Engineer: How does a small helical binder cover an exposed greasy patch while also accommodating the charged groups nearby? That is the problem on this Planctomycetaceae protein, annotated as polyketide cyclase / dehydrase and lipid transport.

The target, possibly a single domain, is: MLVGLPLRLDSLKSLPDSTLMAQFENELWLPCGVDALFEFLLRPANVQRISDPRLGLVFEQAPDVVNPGCIIAFKVQAYGVVQKLEHEITAVERPRLIVEEQIKGPMKAWRHEHHFEEHDQGVKMTDRVIFQPPGGMLGFLVKESTILDGLEDGFIHREQELRRLVSQGEIT

The starting minibinder is: MRKKFTEEEKQEIIDAMAEGRKDLVEAIKKYIENGLDDDDLEEVETEMVLFALFAREASRLLAEQ

Here is the predicted structure of the unmutated complex.
Amino acid sequence: MLVGLPLRLDSLKSLPDSTLMAQFENELWLPCGVDALFEFLLRPANVQRISDPRLGLVFEQAPDVVNPGCIIAFKVQAYGVVQKLEHEITAVERPRLIVEEQIKGPMKAWRHEHHFEEHDQGVKMTDRVIFQPPGGMLGFLVKESTILDGLEDGFIHREQELRRLVSQGEIT
Amino acid sequence: MRKKFTEEEKQEIIDAMAEGRKDLVEAIKKYIENGLDDDDLEEVETEMVLFALFAREASRLLAEQ
């Protein structure tokens, strides 16, 4: 587990010095092809398949395959309530990068970067989440540590599902 | 004895509740304007639940002082 990553903003470009941003990073090694993994994760239906069912992820509006500029509308059960979100896909650079950013949702800011590196024996997948916790009443309930814990649990589940799918030959 | 909120803490709580009230009113307006649709009712219920959760959390934090 990549616990204890420094709270440095080295990997966060263009952020002003007045912004307080938190970071989470997860690293996963999979014995599969980089193109297969990348194309699998471009499909919202596949993202739903690997999501923790307790999250209750339901897409309300999503294309079969995401492209830059598309907006994904979805709901999750988070923090004791149903949360309605919209994320924009801001980058798709095959086969190495997918970026999504919240445009409607509970966080003050949220960016999720999916990085893929091909290696001799598989793919290193790195997820970086850069965020600013919510304000208002929700901000009293949901602190940075709450969000970091949820991200850790969610990526543990996602890792288990991805490994299963690779072992079953669904991602080659 | 229970801890009293500082004036800054009181104002922060009031500001958070005022923002939540604004969101609840908007959700209710949308519900009415769209003809009492079940999806809009879900949003109204979500805003109401946030008030209840907020009050419970504020009370819990004071009891732990």

Analyst: Every structure and outcome here is a computed prediction, with no binding measurements behind it. The target offers helical M137, L138, F140 and L141, plus strands bearing V81, V82, K75 and K84. The binder's first helix meets the helical patch, while its second spans both regions.

Engineer: Each step builds on the best design so far, the reference. What does K to E at position 3 do?

Analyst: Predicted binding is about the same, so the reference stays. Neither side chain at this loop position keeps hold of the target, although binder A58 gains contact with target F140.

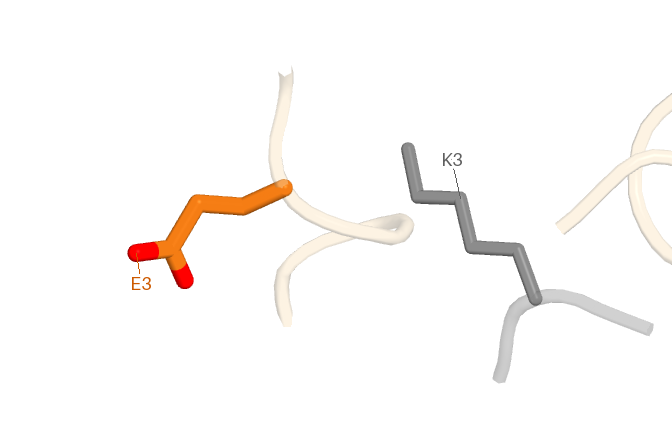
K to E at position 3, old side chain gray and new orange; target residues, otherwise blue, are too distant to appear. Dashes in these pictures mark polar contacts in a single prediction; the text goes by what most predictions agree on, which may be fewer bonds.

Engineer: What about T to V at position 46 with F to W at position 54?

Analyst: The modelled interaction gets weaker. In the reference, T46 rests on target V81, and F54 on M137 and F140. The variant cannot be placed reliably, and neither change can be blamed alone.

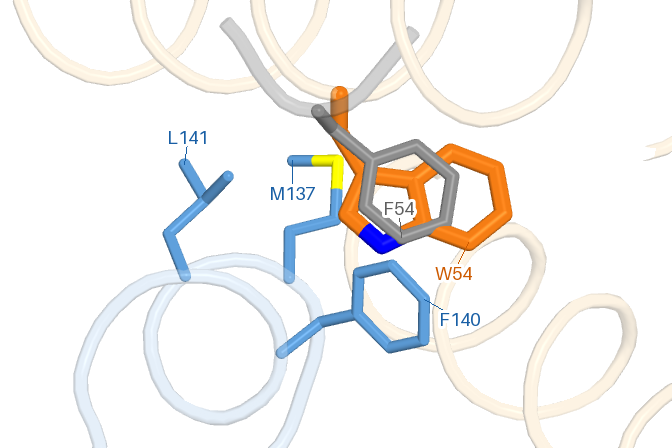
F to W at position 54, with target M137, F140 and L141.

Engineer: Take E to F at position 12, T to V at 46, L to F at 53 and E to V at 57.

Analyst: That is a poorer predicted binder. Beforehand, E12 and L53 only graze the target, while T46 meets its V81 and E57 its L141. Afterwards the placement is uncertain, so adding hydrophobic groups is apparently not enough.

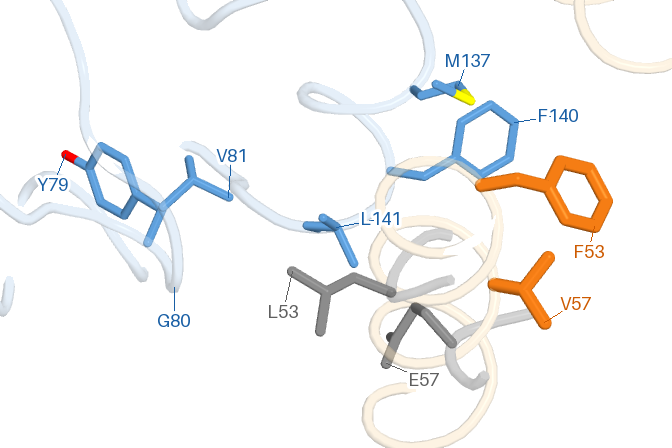
L to F at position 53 and E to V at 57, overlaid on the earlier pose near target Y79, V81, F140 and L141.

Engineer: And F to Y at position 54 with E to D at 57?

Analyst: Predicted binding weakens, with no dependable arrangement. A hydroxyl may suit target M137 and F140 poorly, or the shorter aspartate may fall short of L141; this step cannot separate the two.

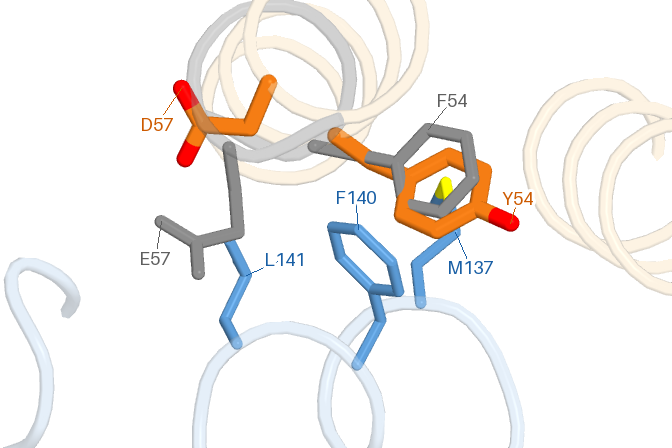
F to Y at position 54 and E to D at 57, with target M137, F140 and L141.

Engineer: What comes of A to I at position 16?

Analyst: It gives a better predicted binder, which becomes the reference. This first-helix position still touches target G136, M137 and F140, and binder A58 gains contact with F140. The larger hydrocarbon probably covers the same patch more fully.

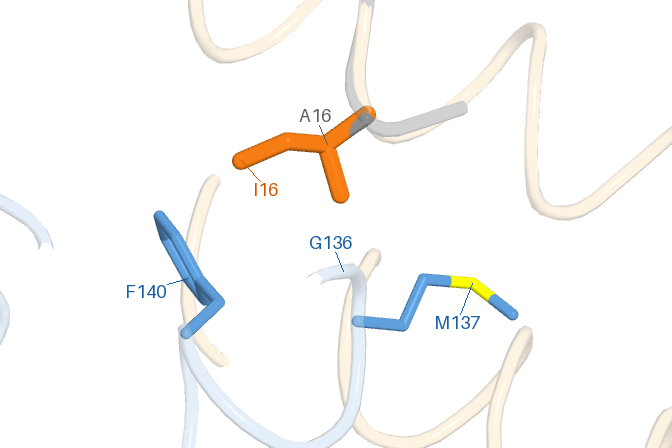
A to I at position 16, with target G136, M137 and F140.

Engineer: How about D to N at position 23 and T to S at 46?

Analyst: The modelled interaction holds level, and neither is kept. Position 23 has no lasting target contact. T46 touches target V81 and hydrogen-bonds to the V82 backbone, whereas serine only brushes V82, a loss with no evident cost.

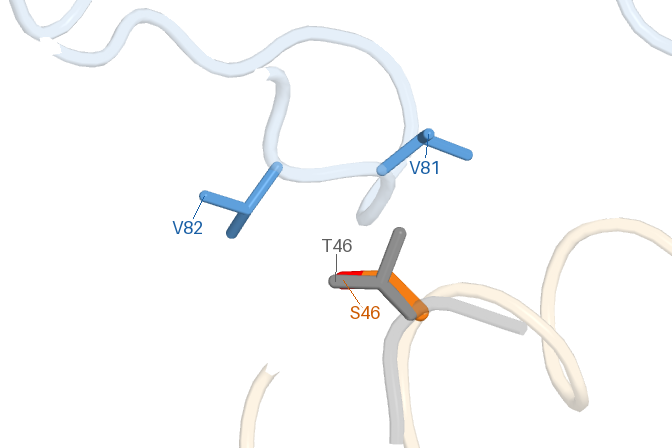
T to S at position 46, with target V81 and V82.

Engineer: What does L to F at position 53 do alone?

Analyst: It makes a poorer predicted binder. Leucine skims target Y79 and L141, but with phenylalanine no clear binding mode emerges. The rigid ring may be hard to accommodate there.

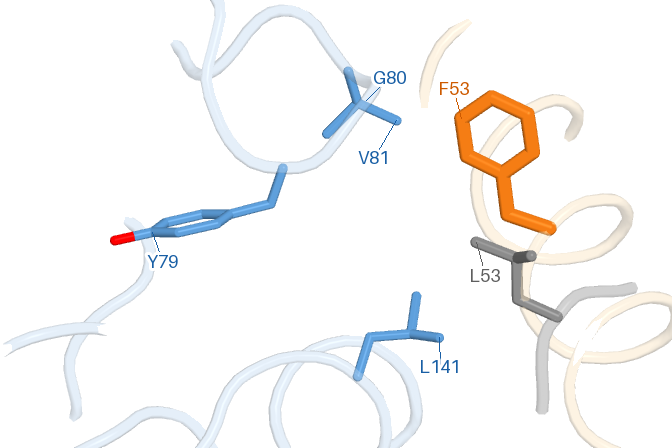
L to F at position 53, with target Y79, G80, V81 and L141.

Engineer: And E to K at position 57?

Analyst: The modelled interaction gets stronger, and K57 joins the reference. Both residues lie against target F140 and L141, which lysine's longer hydrocarbon stem may suit better. Elsewhere, binder D39 loses both a potentially repulsive approach to target E60 and a backbone hydrogen bond with K84.

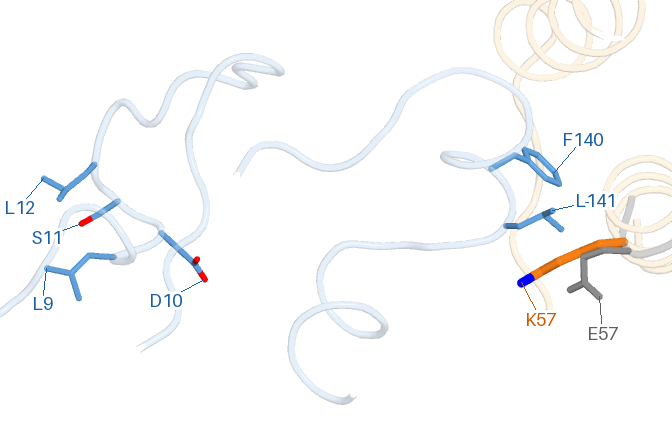
E to K at position 57, with target F140, L141 and L9 through L12.

Engineer: Consider E to N at position 42, L to M at 50, F to Y at 51 and L to I at 53.

Analyst: Predicted binding is far weaker, and the binder's placement is unresolved. The changes remove the charge pairing E42 with target K75 and K84, and alter side chains covering M137, L138 and L141. Any of these could contribute.

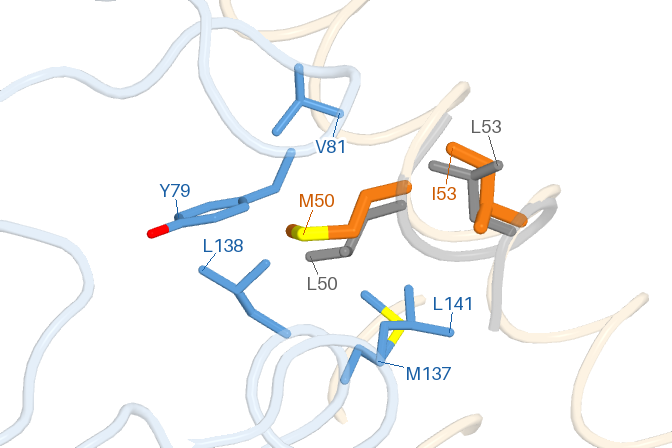
L to M at position 50 and L to I at 53, with target Y79, V81, M137, L138 and L141.

Engineer: What about F to L at position 5, E to D at 43, T to N at 46 and L to M at 53?

Analyst: This is a better predicted binder, and all four carry forward. Position 5 stays out of contact, but D43 gains a salt bridge to target K84. N46 sits against V81 and V82, which threonine only grazes in the outgoing reference, and hydrogen-bonds to the V82 backbone. M53 reaches target G80 as well as L141. Binder D39 regains its backbone bond with K84, and E42 meets V82. A closer fit along the strand seems plausible, though no single change earns the credit.

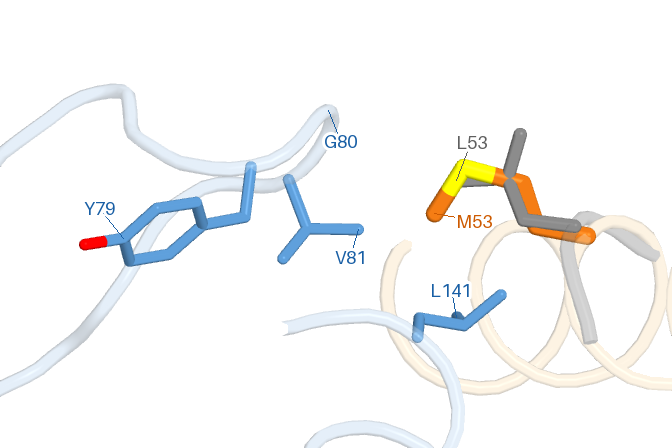
L to M at position 53, with target Y79, G80, V81 and L141.

Engineer: And F to Y at position 51 by itself?

Analyst: Predicted binding hardly moves, so F51 stays. Either ring contacts target M137, suggesting that the hydroxyl is tolerated.

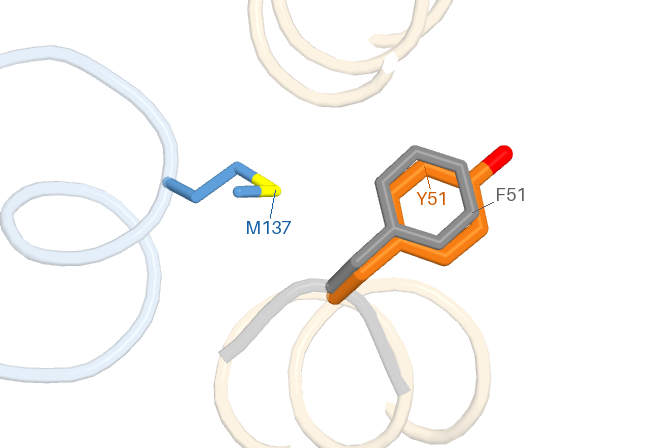
F to Y at position 51, with target M137.

Engineer: What follows from V to T at position 49?

Analyst: The modelled interaction is much the same, and the reference stands. Threonine resembles valine in shape and preserves the contact with target V81.

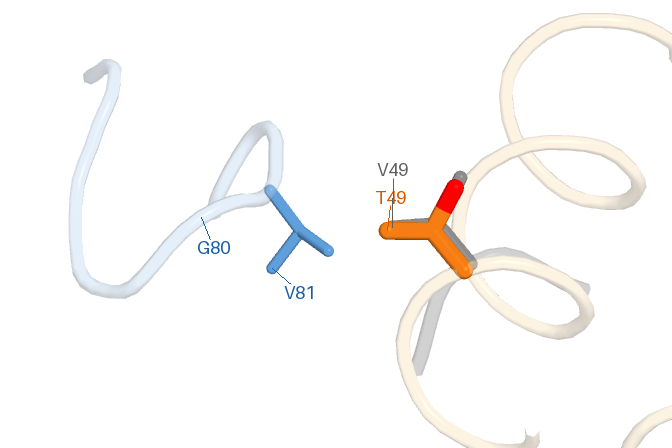
V to T at position 49, with target G80 and V81.

Engineer: How does A to D at position 52 fare?

Analyst: It is a comparable predicted binder and is not adopted. Neither residue consistently meets the target, which may be why the charge matters little.

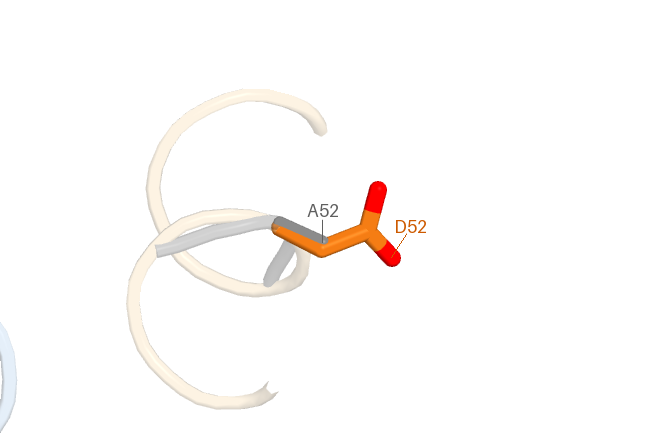
A to D at position 52, with no target residue near enough to draw.

Engineer: Take D to G at position 39, E to G at 42, E to D at 47 and F to V at 51.

Analyst: The modelled interaction gets much weaker. The glycines give up salt bridges from D39 to target K75 and from E42 to K75 and K84. Position 47 loses its light touch on target M137, although V51 still contacts it and binder M17 reaches it as the binder shifts. Lost charge pairing is a likely cause, and glycine may also loosen the helix, but neither effect is isolated.

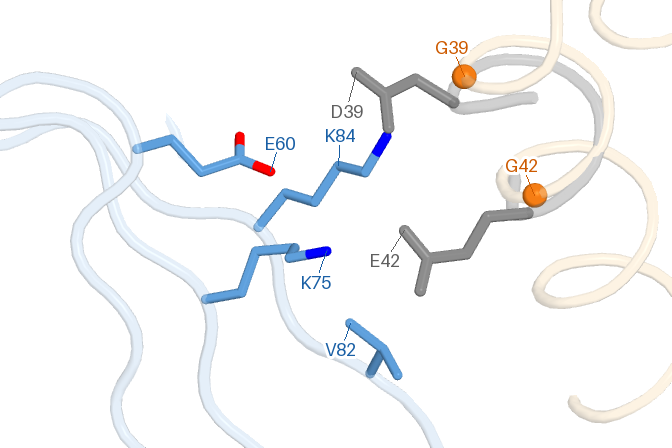
D to G at position 39 and E to G at 42, with target E60, K75, V82 and K84.

Engineer: What about I to L at position 13?

Analyst: A poorer predicted binder results. Both isomers contact target F140, so the contacts alone do not explain it.

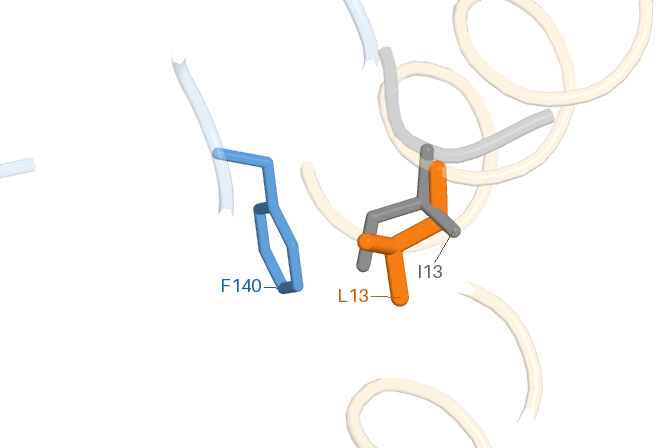
I to L at position 13, with target F140.

Engineer: And I to V at position 13?

Analyst: Predicted binding weakens sharply. Valine has no steady hold on target F140, and binder N46 loses its packing against V82. Taken with leucine, this suggests that both isoleucine's reach and its branching matter.

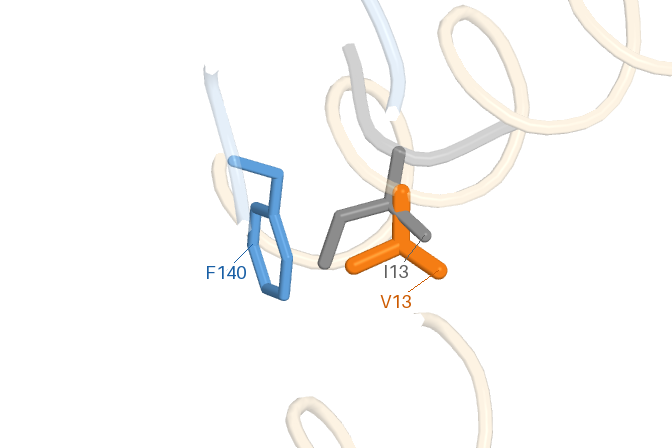
I to V at position 13, with target F140.

Engineer: What happens with M to G at position 17 and E to I at 45?

Analyst: The modelled interaction strengthens, and both enter the reference. Neither position steadily touches the target before or after, while binder D39 loses its backbone bond with K84 and E42 its contact with V82. The contacts leave this gain unexplained.

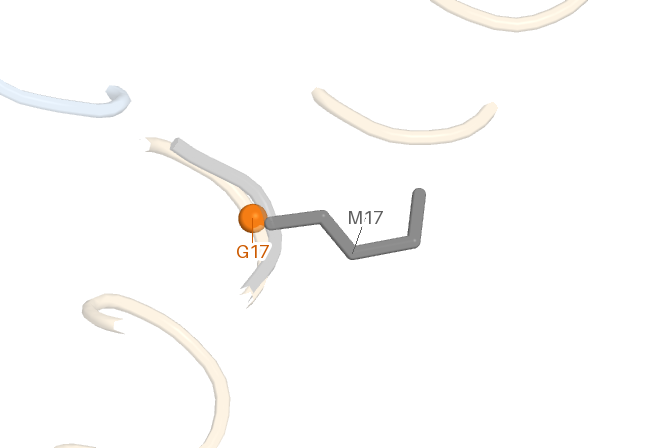
M to G at position 17, with no target residue near enough to draw.

Engineer: Which design comes out best overall?

Analyst: That reference, a far better predicted binder than the start, with a confidently modelled interface. It carries L5, I16, G17, D43, I45, N46, M53 and K57.

Its sequence is: MRKKLTEEEKQEIIDIGAEGRKDLVEAIKKYIENGLDDDDLEDVINEMVLFAMFARKASRLLAEQ

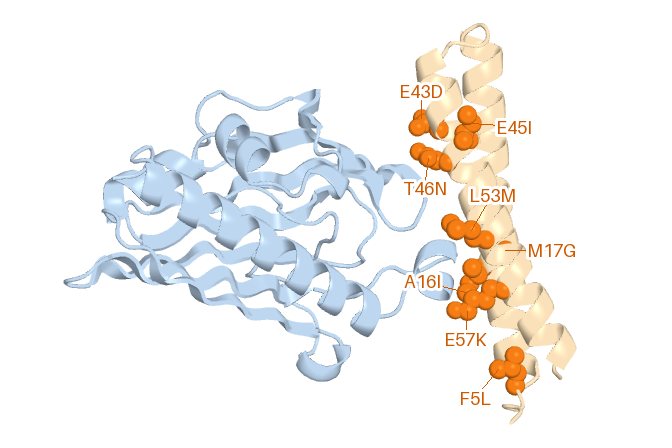
The final complex, target pale blue and binder pale orange, with side chains that differ from the start as orange spheres.

Engineer: So what does this target want from a binder?

Analyst: The predictions favor well-fitted hydrophobic cover for its helical patch. Binder I13 meets F140, I16 meets G136 and M137, and L50, F51 and F54 gather around M137. Flexible M53 lies against L141, while A58 and L61 add cover on F140. Long K57 contacts both and hydrogen-bonds to the F140 backbone.

On the strands, they favor acidic E42 and D43 opposite target K75 and K84, N46 bonding to the V82 backbone, and a compact branched residue at position 49 against V81. They argue against leucine or valine at position 13 and phenylalanine at 53. Removing the acids at 39 and 42 or enlarging the ring at 54 also looks unfavorable, though that evidence comes only from combined changes.